Student: The target is maltose O-acetyltransferase from Streptococcus mitis, possibly just one domain of it: MISEYQKMIAGEVYRPSDPELRALAQASRQKQSAFNKEEDPLKWAEIIKDWFGSTGQNLYINPRLVVNYGVNIHLGENFYSNWNLTMLDVCPIRIGDNAMIGPNCQFLTPLHPLDPQERNSASLLLSEIISGLEEVSLSFLE

The starting binder is a nanobody: QVQLQESGGGLVQAGGSLRLSCAASGNISSAYNIGWYRQAPGKEREFVAAIDFFDDTNYADSVKGRFTISRDNAKNTVYLQMNSLKPEDTAVYYCASVGSAYWGQGTQVTVSS

Predicted structure:
């Protein structure tokens, strides 16, 4: 039996209201809020390392940061990003070593159709908007 | 790995100025993102200022408008210009490579009233 989490990261139809997914989203909102309020760059790195699926040792991400879950993000060594990074990690986002990302960049995974009842809900989170795309895509805004 | 060396500390009267230097050597590619931190006796270390790879700066509220961080890439050195110093600024000042958490040895700043 495939969990709703496994469906989500595989790009299949899933229910965002599933208790496991809600708990992951809530934990992500708490981490995201703490990160975006923090002034100390050492604490920025600590929050990310305790949150993202994997990272290298040397990383630097400027607030403001917007992600869906965080746990589906895998960063290589020496990752740098300037401000306003967006990573919509409904599906896994994998970035290799030595990436240097400018301001206002977006990494968008494909949004798969939600269960029709969930799709029509006014309470859907922005990060779970259904799209017609069926493959992972990455975009850079320079 | 990178080595960081602070200098420029000393004794100064309140209202005065000092400029601290953080010279990077060794693997300087690990010194793109440099921050200044300070620790007074009996207190936790606190963030002061940082400069990133693109020379964008960030300051703690307690030093905004008085301290300025800058970089001279030709000398692999980051500076902290401290103006309008107050007795509360008395501390050991450390520079750090914030992405990789490497620390310098520290330099004492003492502001007398």
């Amino acid at each position: 039996m495939i969990s709703e989490y496994q469906k989500m990261i595989a790009g299949e139809v899933y229910r965002p209201s599933d208790p496991e997914l809600r708990a992951l989203a809530q934990a992500s909102r708490q981490k995201q809020s703490a990160f975006n309020k923090e002034e100390d760059p050492l604490k920025w790195a600590e929050i990310i390392k305790d949150w993202f699926g994997s990272t290298g040792q040397n990383l630097y991400i400027n607030p403001r940061l917007v992600v869906n879950y965080g746990v589906n993000i895998h960063l290589g060594e020496n990752f740098y990003s300037n401000w306003n990074l967006t990573m919509l990690d409904v599906c896994p986002i994998r970035i290799g070593d030595n990436a240097m990302i400018g301001p206002n960049c977006q990494f968008l995974t494909p949004l798969h159709p939600l269960d029709p009842q969930e799709r029509n809900s006014a309470s859907l989170l922005l990060s779970e908007i259904i799209s017609g795309l069926e493959e992972v895509s990455l975009s850079f805004l320079e | 790995q990178v080595q960081l060396q602070e200098s420029g500390g000393g004794l100064v009267q309140a209202g005065g100025s000092l400029r601290l230097s953080c010279a990077a050597s060794g693997n300087i590619s690990s010194a793109y993102n440099i921050g200044w931190y300070r620790q007074a006796p009996g207190k936790e270390r606190e963030f002061v200022a940082a400069i990133d790879f693109f020379d964008d700066t960030n300051y703690a509220d307690s030093v905004k408008g008085r301290f300025t961080i800058s970089r001279d890439n030709a000398k692999n050195t980051v500076y902290l210009q401290m103006n309008s110093l107050k007795p509360e600024d008395t501390a050991v000042y450390y520079c750090a490579s914030v992405g990789s958490a490497y620390w310098g040895q520290g330099t004492q700043v003492t502001v007398s009233s």

How does it sit?

Tutor: The structures and binding effects are all model predictions, and experiments might show otherwise. Numbering runs sequentially along each chain, with no antibody scheme. The binder's CDR2 lies against target Tyr60, Asn62, Tyr80, Asn82, Trp83 and Met100. CDR3 follows the target strand from Asn58 to Tyr60 and reaches helical Pro41 and Leu42. Framework residues Tyr37, Phe47 and Trp103 meet the target between Glu39 and Leu42.

Student: The first round is Phe54Pro, in CDR2, where the binder's ring rests on target Tyr80. What happens?

Tutor: Computed binding goes down sharply, and the binder has no reliable placement. Proline restricts the backbone and lacks an amide hydrogen, so it may distort the loop.

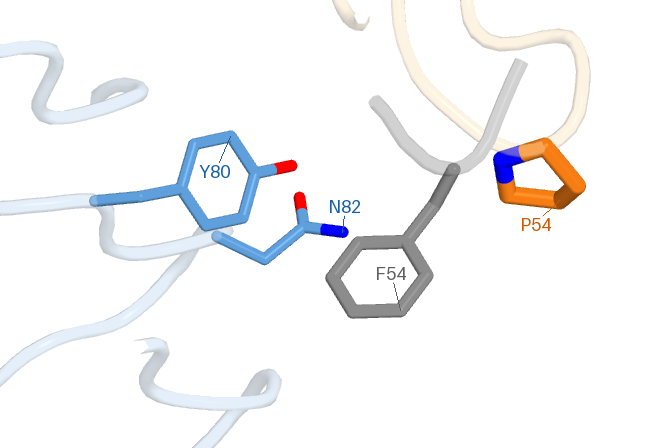
Phe54Pro near target Tyr80 and Asn82, with the old side chain gray, the new one orange and target residues blue. The close-ups each come from a single predicted structure, whose polar contacts are dashed; the text follows the consensus of the predictions, so the two can differ.

Student: What about Asp52Trp? This CDR2 aspartate lies against target Tyr60 and Tyr80 and hydrogen-bonds to Asn62 and Tyr80.

Tutor: It is expected to hurt badly, and the pose becomes uncertain. A large indole probably cannot fit there or replace the carboxylate's bonds.

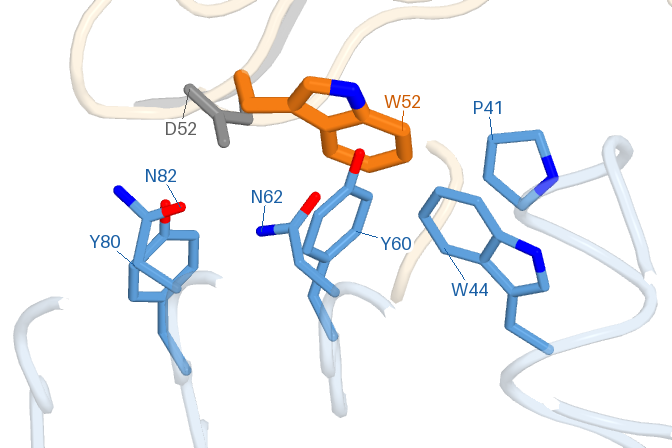
Asp52Trp laid onto the earlier pose, with target Tyr60, Asn62 and Tyr80.

Student: Next is Phe53Leu/Gly99Ser. Binder Phe53 touches target Tyr80 and Met100, while Gly99 in CDR3 forms a backbone-to-backbone hydrogen bond with target Leu59.

Tutor: Predicted affinity is about level, so we keep the start. Leucine retains both contacts. Serine meets target Asn58, but the Leu59 bond goes, as does binder Ser100's packing against Asn58. The mutations could be harmless or could offset each other.

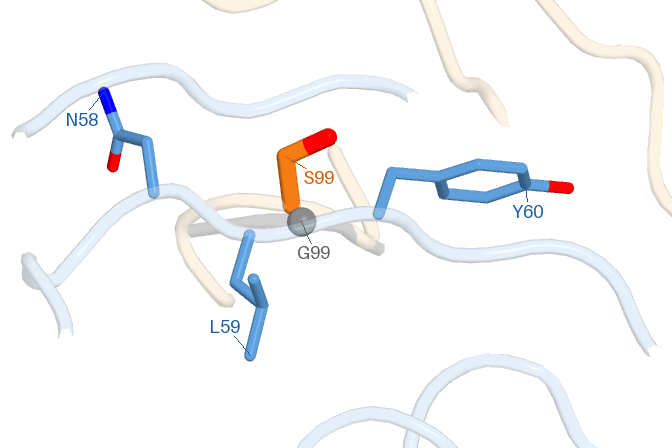
Gly99Ser with target Asn58, Leu59 and Tyr60.

Student: And Phe54Arg, again replacing the ring beside target Tyr80?

Tutor: Computed binding hardly moves, and the start stays. Arginine lies along target Tyr80 and Asn82. The position apparently needs no aromatic ring, which suggests proline's trouble was its backbone.

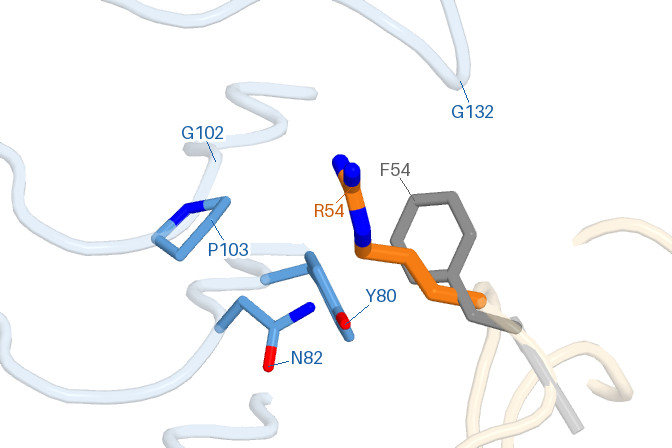
Phe54Arg with target Tyr80 and Asn82.

Student: How does Val98Leu fare? This CDR3 valine sits against target Pro41, Leu42 and Tyr60.

Tutor: Predicted affinity rises, making this the working design. Leucine has the same partners and may fill that hydrophobic patch more fully. Binder Phe47 loses contact with target Asp40, but binder Asp61 is no longer close to target Glu39, which could ease repulsion.

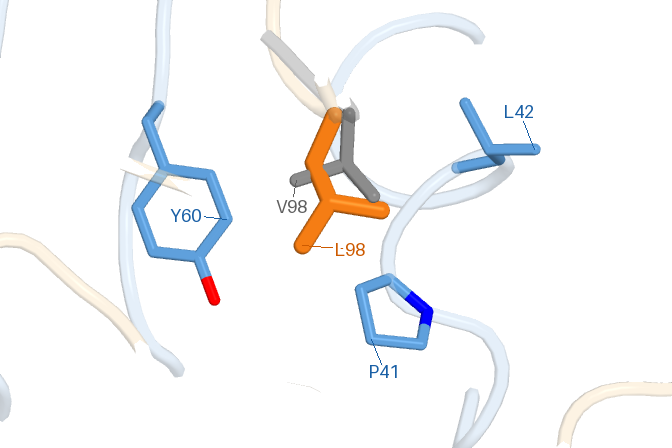
Val98Leu with target Pro41, Leu42 and Tyr60.

Student: Now Ser29Glu/Asp56Arg. Binder Ser29 in CDR1 only grazes target Asn58 and Asn78, and Asp56 in CDR2 hydrogen-bonds to target Asn82.

Tutor: The pair roughly ties with the working design by the score and is not kept. Glu29 bonds to target Asn78 and, through its backbone, to Asn58. Arg56 trades the Asn82 bond for one to target Asn62 and touches Trp83. Such polar contacts may only repay the cost of shedding water.

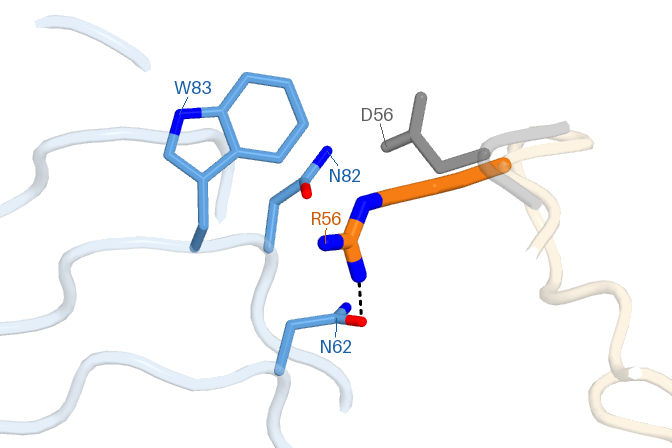
Asp56Arg with target Asn62, Asn82 and Trp83.

Student: What does Asn33Leu do? In the working design, this CDR1 residue touches target Tyr60 and Tyr80.

Tutor: Computed binding goes down. Leucine contacts target Pro41 and Tyr60, and binder Tyr32 picks up target Tyr60 and Asn78. However, binder Asp52 loses its bond to target Asn62 and its packing against Tyr80, and binder Tyr37 loses its bond to the target Leu42 backbone. Leucine seems to unsettle the surrounding interface.

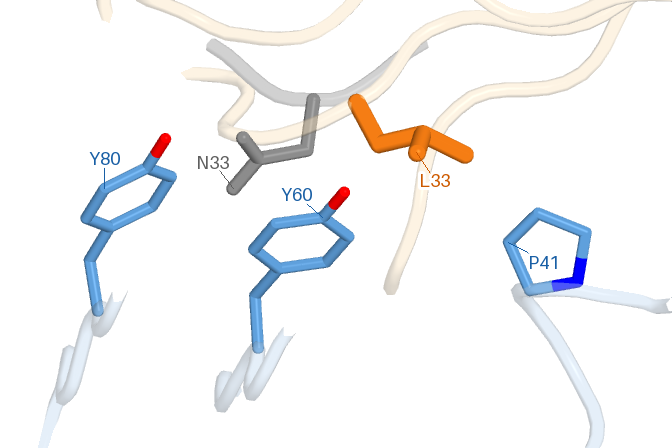
Asn33Leu with target Pro41, Tyr60 and Tyr80.

Student: Then Phe53Met/Asn58Arg, both in CDR2. The phenylalanine meets target Tyr80 and Met100, and the binder's Asn58 just brushes target Trp44.

Tutor: This pair is superior by the score and becomes the working design. Met53 keeps both partners, while Arg58 settles against target Trp44, perhaps because arginine pairs well with aromatic rings. The gain comes despite binder Asp52 and Asp56 losing their bonds to target Asn62 and Asn82, respectively. Neither mutation can be credited alone.

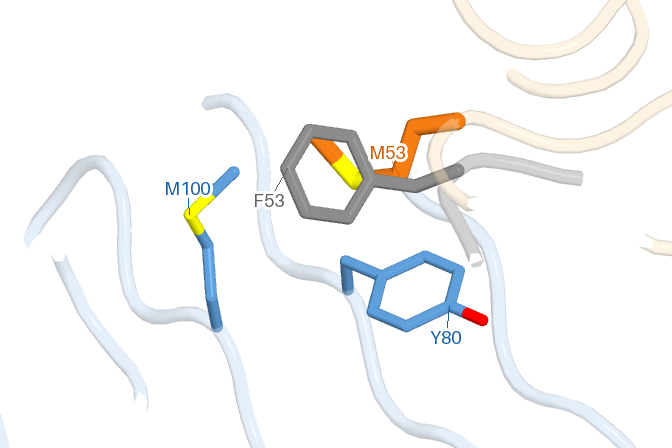
Phe53Met with target Tyr80 and Met100.

Student: What about Ser30His, in CDR1, where the serine scarcely reaches target Asn58?

Tutor: It is expected to help, and it carries forward. Histidine lies against target Gln57 and Asn58, and binder Ser100 now touches Gln57 too. The larger polar ring probably covers surface that serine could not reach.

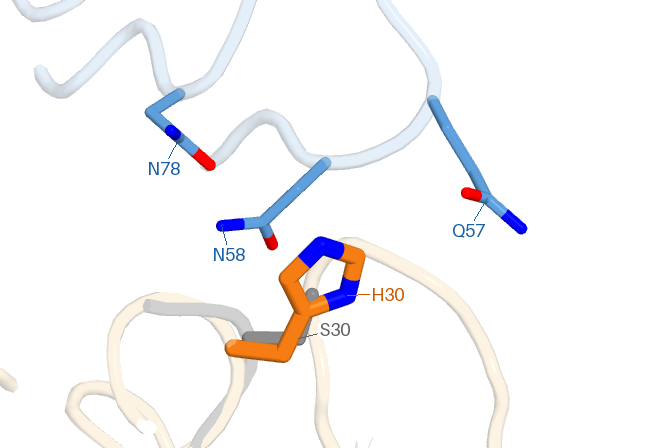
Ser30His with target Gln57, Asn58 and Asn78.

Student: Next, Arg58Tyr/Leu98Phe. The binder's arginine rests on target Trp44, and its leucine on target Pro41, Leu42 and Tyr60.

Tutor: Predicted affinity falls steeply, with no dependable pose. Phenylalanine might overfill the patch, or tyrosine might suit target Trp44 poorly; this round cannot separate the two.

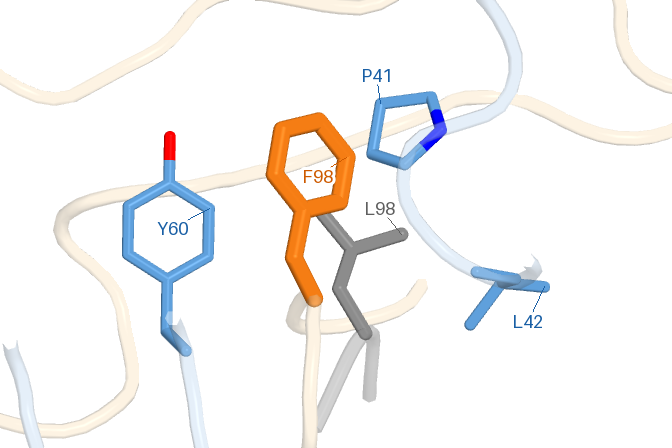
Leu98Phe with target Pro41, Leu42 and Tyr60.

Student: And Asp52Leu/Arg58Val? Binder Asp52 currently touches target Tyr60 and Tyr80 and bonds to the latter, while Arg58 contacts target Trp44.

Tutor: That variant is far inferior by the score. Leu52 retains only target Tyr60, and Val58 has no consistent partner. Leucine cannot hydrogen-bond through its side chain and valine is probably too short, so either could contribute.

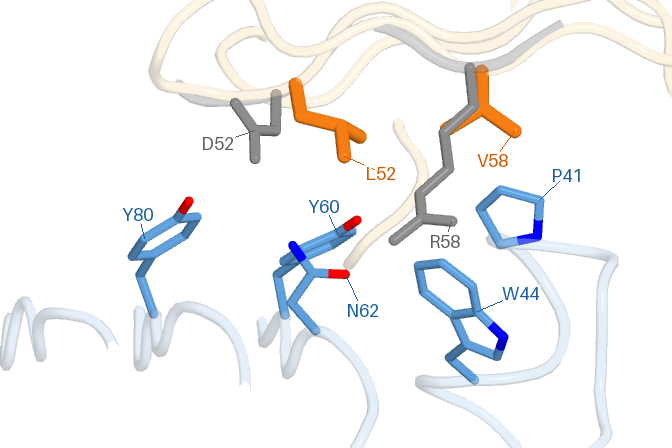
Asp52Leu/Arg58Val with target Trp44, Tyr60, Asn62 and Tyr80.

Student: How about Ser29Ala/Ala101Thr? Binder Ser29 now bonds through its backbone to target Asn58, and Ala101 in CDR3 is at the fringe of target Leu42.

Tutor: Computed binding is essentially unchanged, so the working design stands. Alanine keeps the bond, which needs no particular side chain. Threonine reaches target Leu42 without evident benefit.

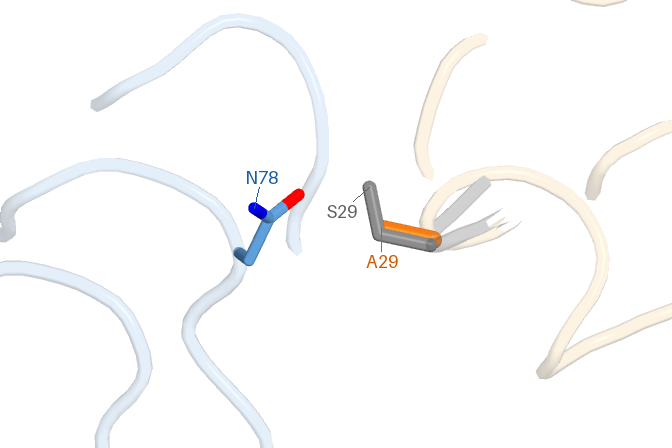
Ser29Ala with target Asn78.

Student: Then Phe54Ser/Asp56Asn. Binder Phe54 still lies on target Tyr80, while Asp56 has only faint contact with target Asn82 and Trp83.

Tutor: Computed binding goes up, and both mutations join the working design. Ser54 hydrogen-bonds to target Tyr80 and Asn82, and Asn56 bonds to Asn82 and rests against Trp83. Binder Asp52 also regains its bond to target Asn62. Compact polar groups seem to build a network here, though each mutation's share is unknown.

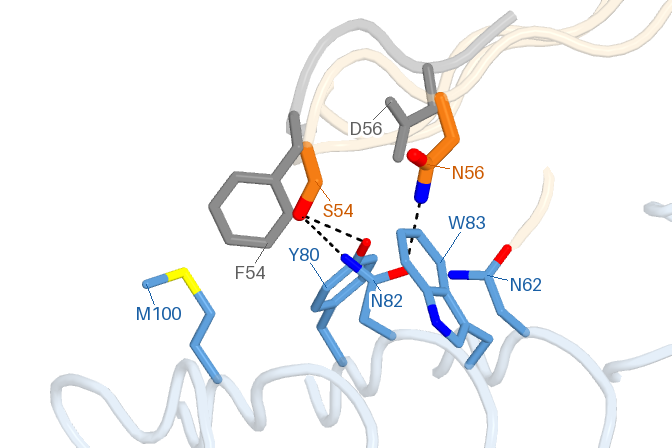
Phe54Ser/Asp56Asn with target Asn62, Tyr80, Asn82 and Trp83.

Student: What of Arg58Val/Gly99Asn? Binder Arg58 contacts target Trp44, and the Gly99 backbone bonds to target Lys49 and Leu59.

Tutor: Together they are expected to hurt. Valine only skims target Glu39 and Trp44, and Asn99 touches target Asn58 but loses both bonds. Binder Ser29 and His30 lose their target contacts, and although Phe47 regains target Asp40, binder Asp61 again approaches the like-charged target Glu39. Serine at 99 also lost the Leu59 bond, but in a pair with no net predicted cost, so I cannot blame that alone.

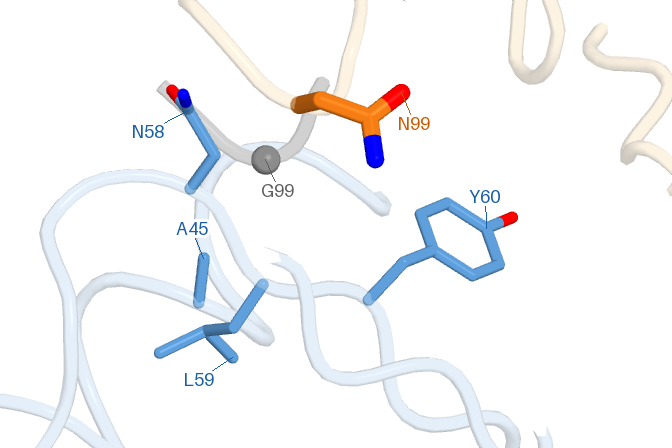
Gly99Asn with target Asn58, Leu59 and Tyr60.

Student: Now Asp52Tyr. The binder's aspartate sits against target Tyr60 and Tyr80, bonded to Asn62 and Tyr80.

Tutor: Predicted affinity falls a long way, and no convincing pose emerges. Tyrosine can hydrogen-bond, but its ring is probably too bulky, as with tryptophan.

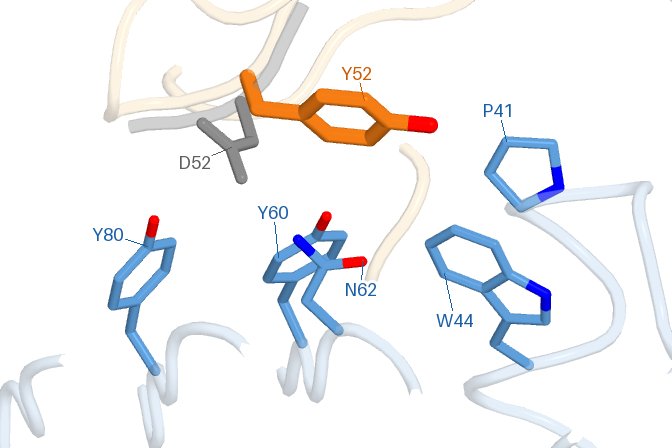
Asp52Tyr with target Tyr60, Asn62 and Tyr80.

Student: And Asp52Leu by itself, replacing those same contacts?

Tutor: Computed binding goes down heavily. Leucine touches only target Tyr60, and binder Ser54 and Asn56 lose their bonds to target Asn82, with Asn56 also leaving Trp83. New contacts from binder Ser29 to target Asn78 and binder Asn33 to target Tyr80 do not compensate. Leucine is near aspartate in size, so polarity appears to matter too. This mutation could account for much of the earlier Asp52Leu/Arg58Val loss.

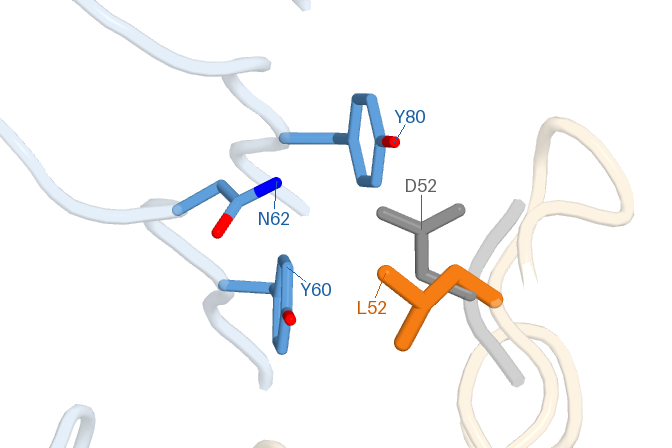
Asp52Leu with target Tyr60, Asn62 and Tyr80.

Student: What about Asp52Arg, at that same spot among target Tyr60, Asn62 and Tyr80?

Tutor: It is greatly inferior by the score, and its placement is unresolved. Arginine is long, positive and a hydrogen-bond donor, whereas the site seems to suit a short acceptor.

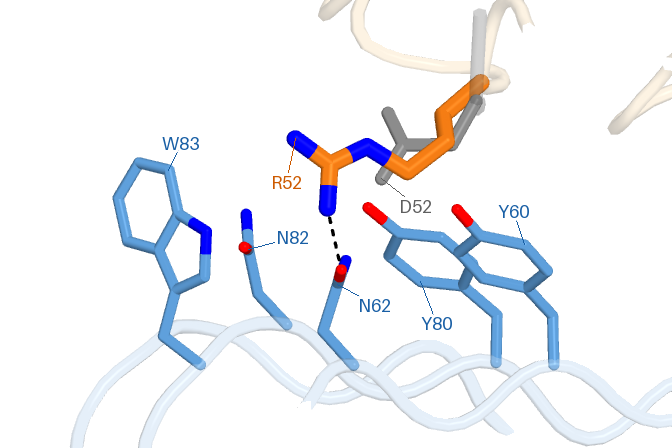
Asp52Arg with target Tyr60, Asn62, Tyr80, Asn82 and Trp83.

Student: Which design comes out best overall?

Tutor: The one carrying Ser30His/Phe53Met/Phe54Ser/Asp56Asn/Asn58Arg/Val98Leu. Its predicted affinity is far above the start's, and its interface is modelled with confidence. Its sequence is: QVQLQESGGGLVQAGGSLRLSCAASGNISHAYNIGWYRQAPGKEREFVAAIDMSDNTRYADSVKGRFTISRDNAKNTVYLQMNSLKPEDTAVYYCASLGSAYWGQGTQVTVSS

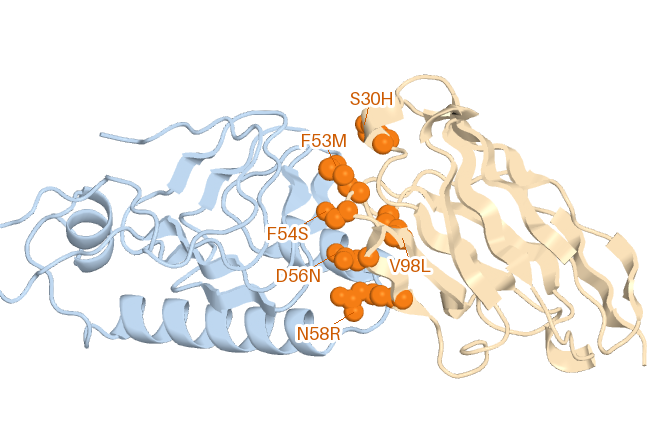
The final complex, with the target pale blue, the binder pale orange and side chains that differ from the start as orange spheres.

Student: So what does this target want from a binder?

Tutor: Above all, the predictions favor aspartate at binder position 52, against target Tyr60 and bonded to Asn62 and Tyr80. Beside it, they favor a hydrophobic residue at 53 for target Tyr80 and Met100, and compact polar residues at 54 and 56 for target Tyr80, Asn82 and Trp83. Arginine at binder 58 suits target Trp44, though it was never tested alone.

Leucine at binder 98 is favored for the target's Pro41, Leu42 and Tyr60 patch, and histidine at 30 for target Gln57 and Asn58. Glycine at 99 preserves the backbone bond to target Leu59. Framework Tyr37, Phe47 and Trp103 cover target Asp40 to Leu42, but were not varied. Binder positions 29 and 101 look tolerant.

The predictions argue against bulky, hydrophobic or positive replacements at binder 52, proline at 54 and leucine at 33. Tyrosine or valine at 58, phenylalanine at 98 and asparagine at 99 are also suspect, although each appeared only alongside another mutation.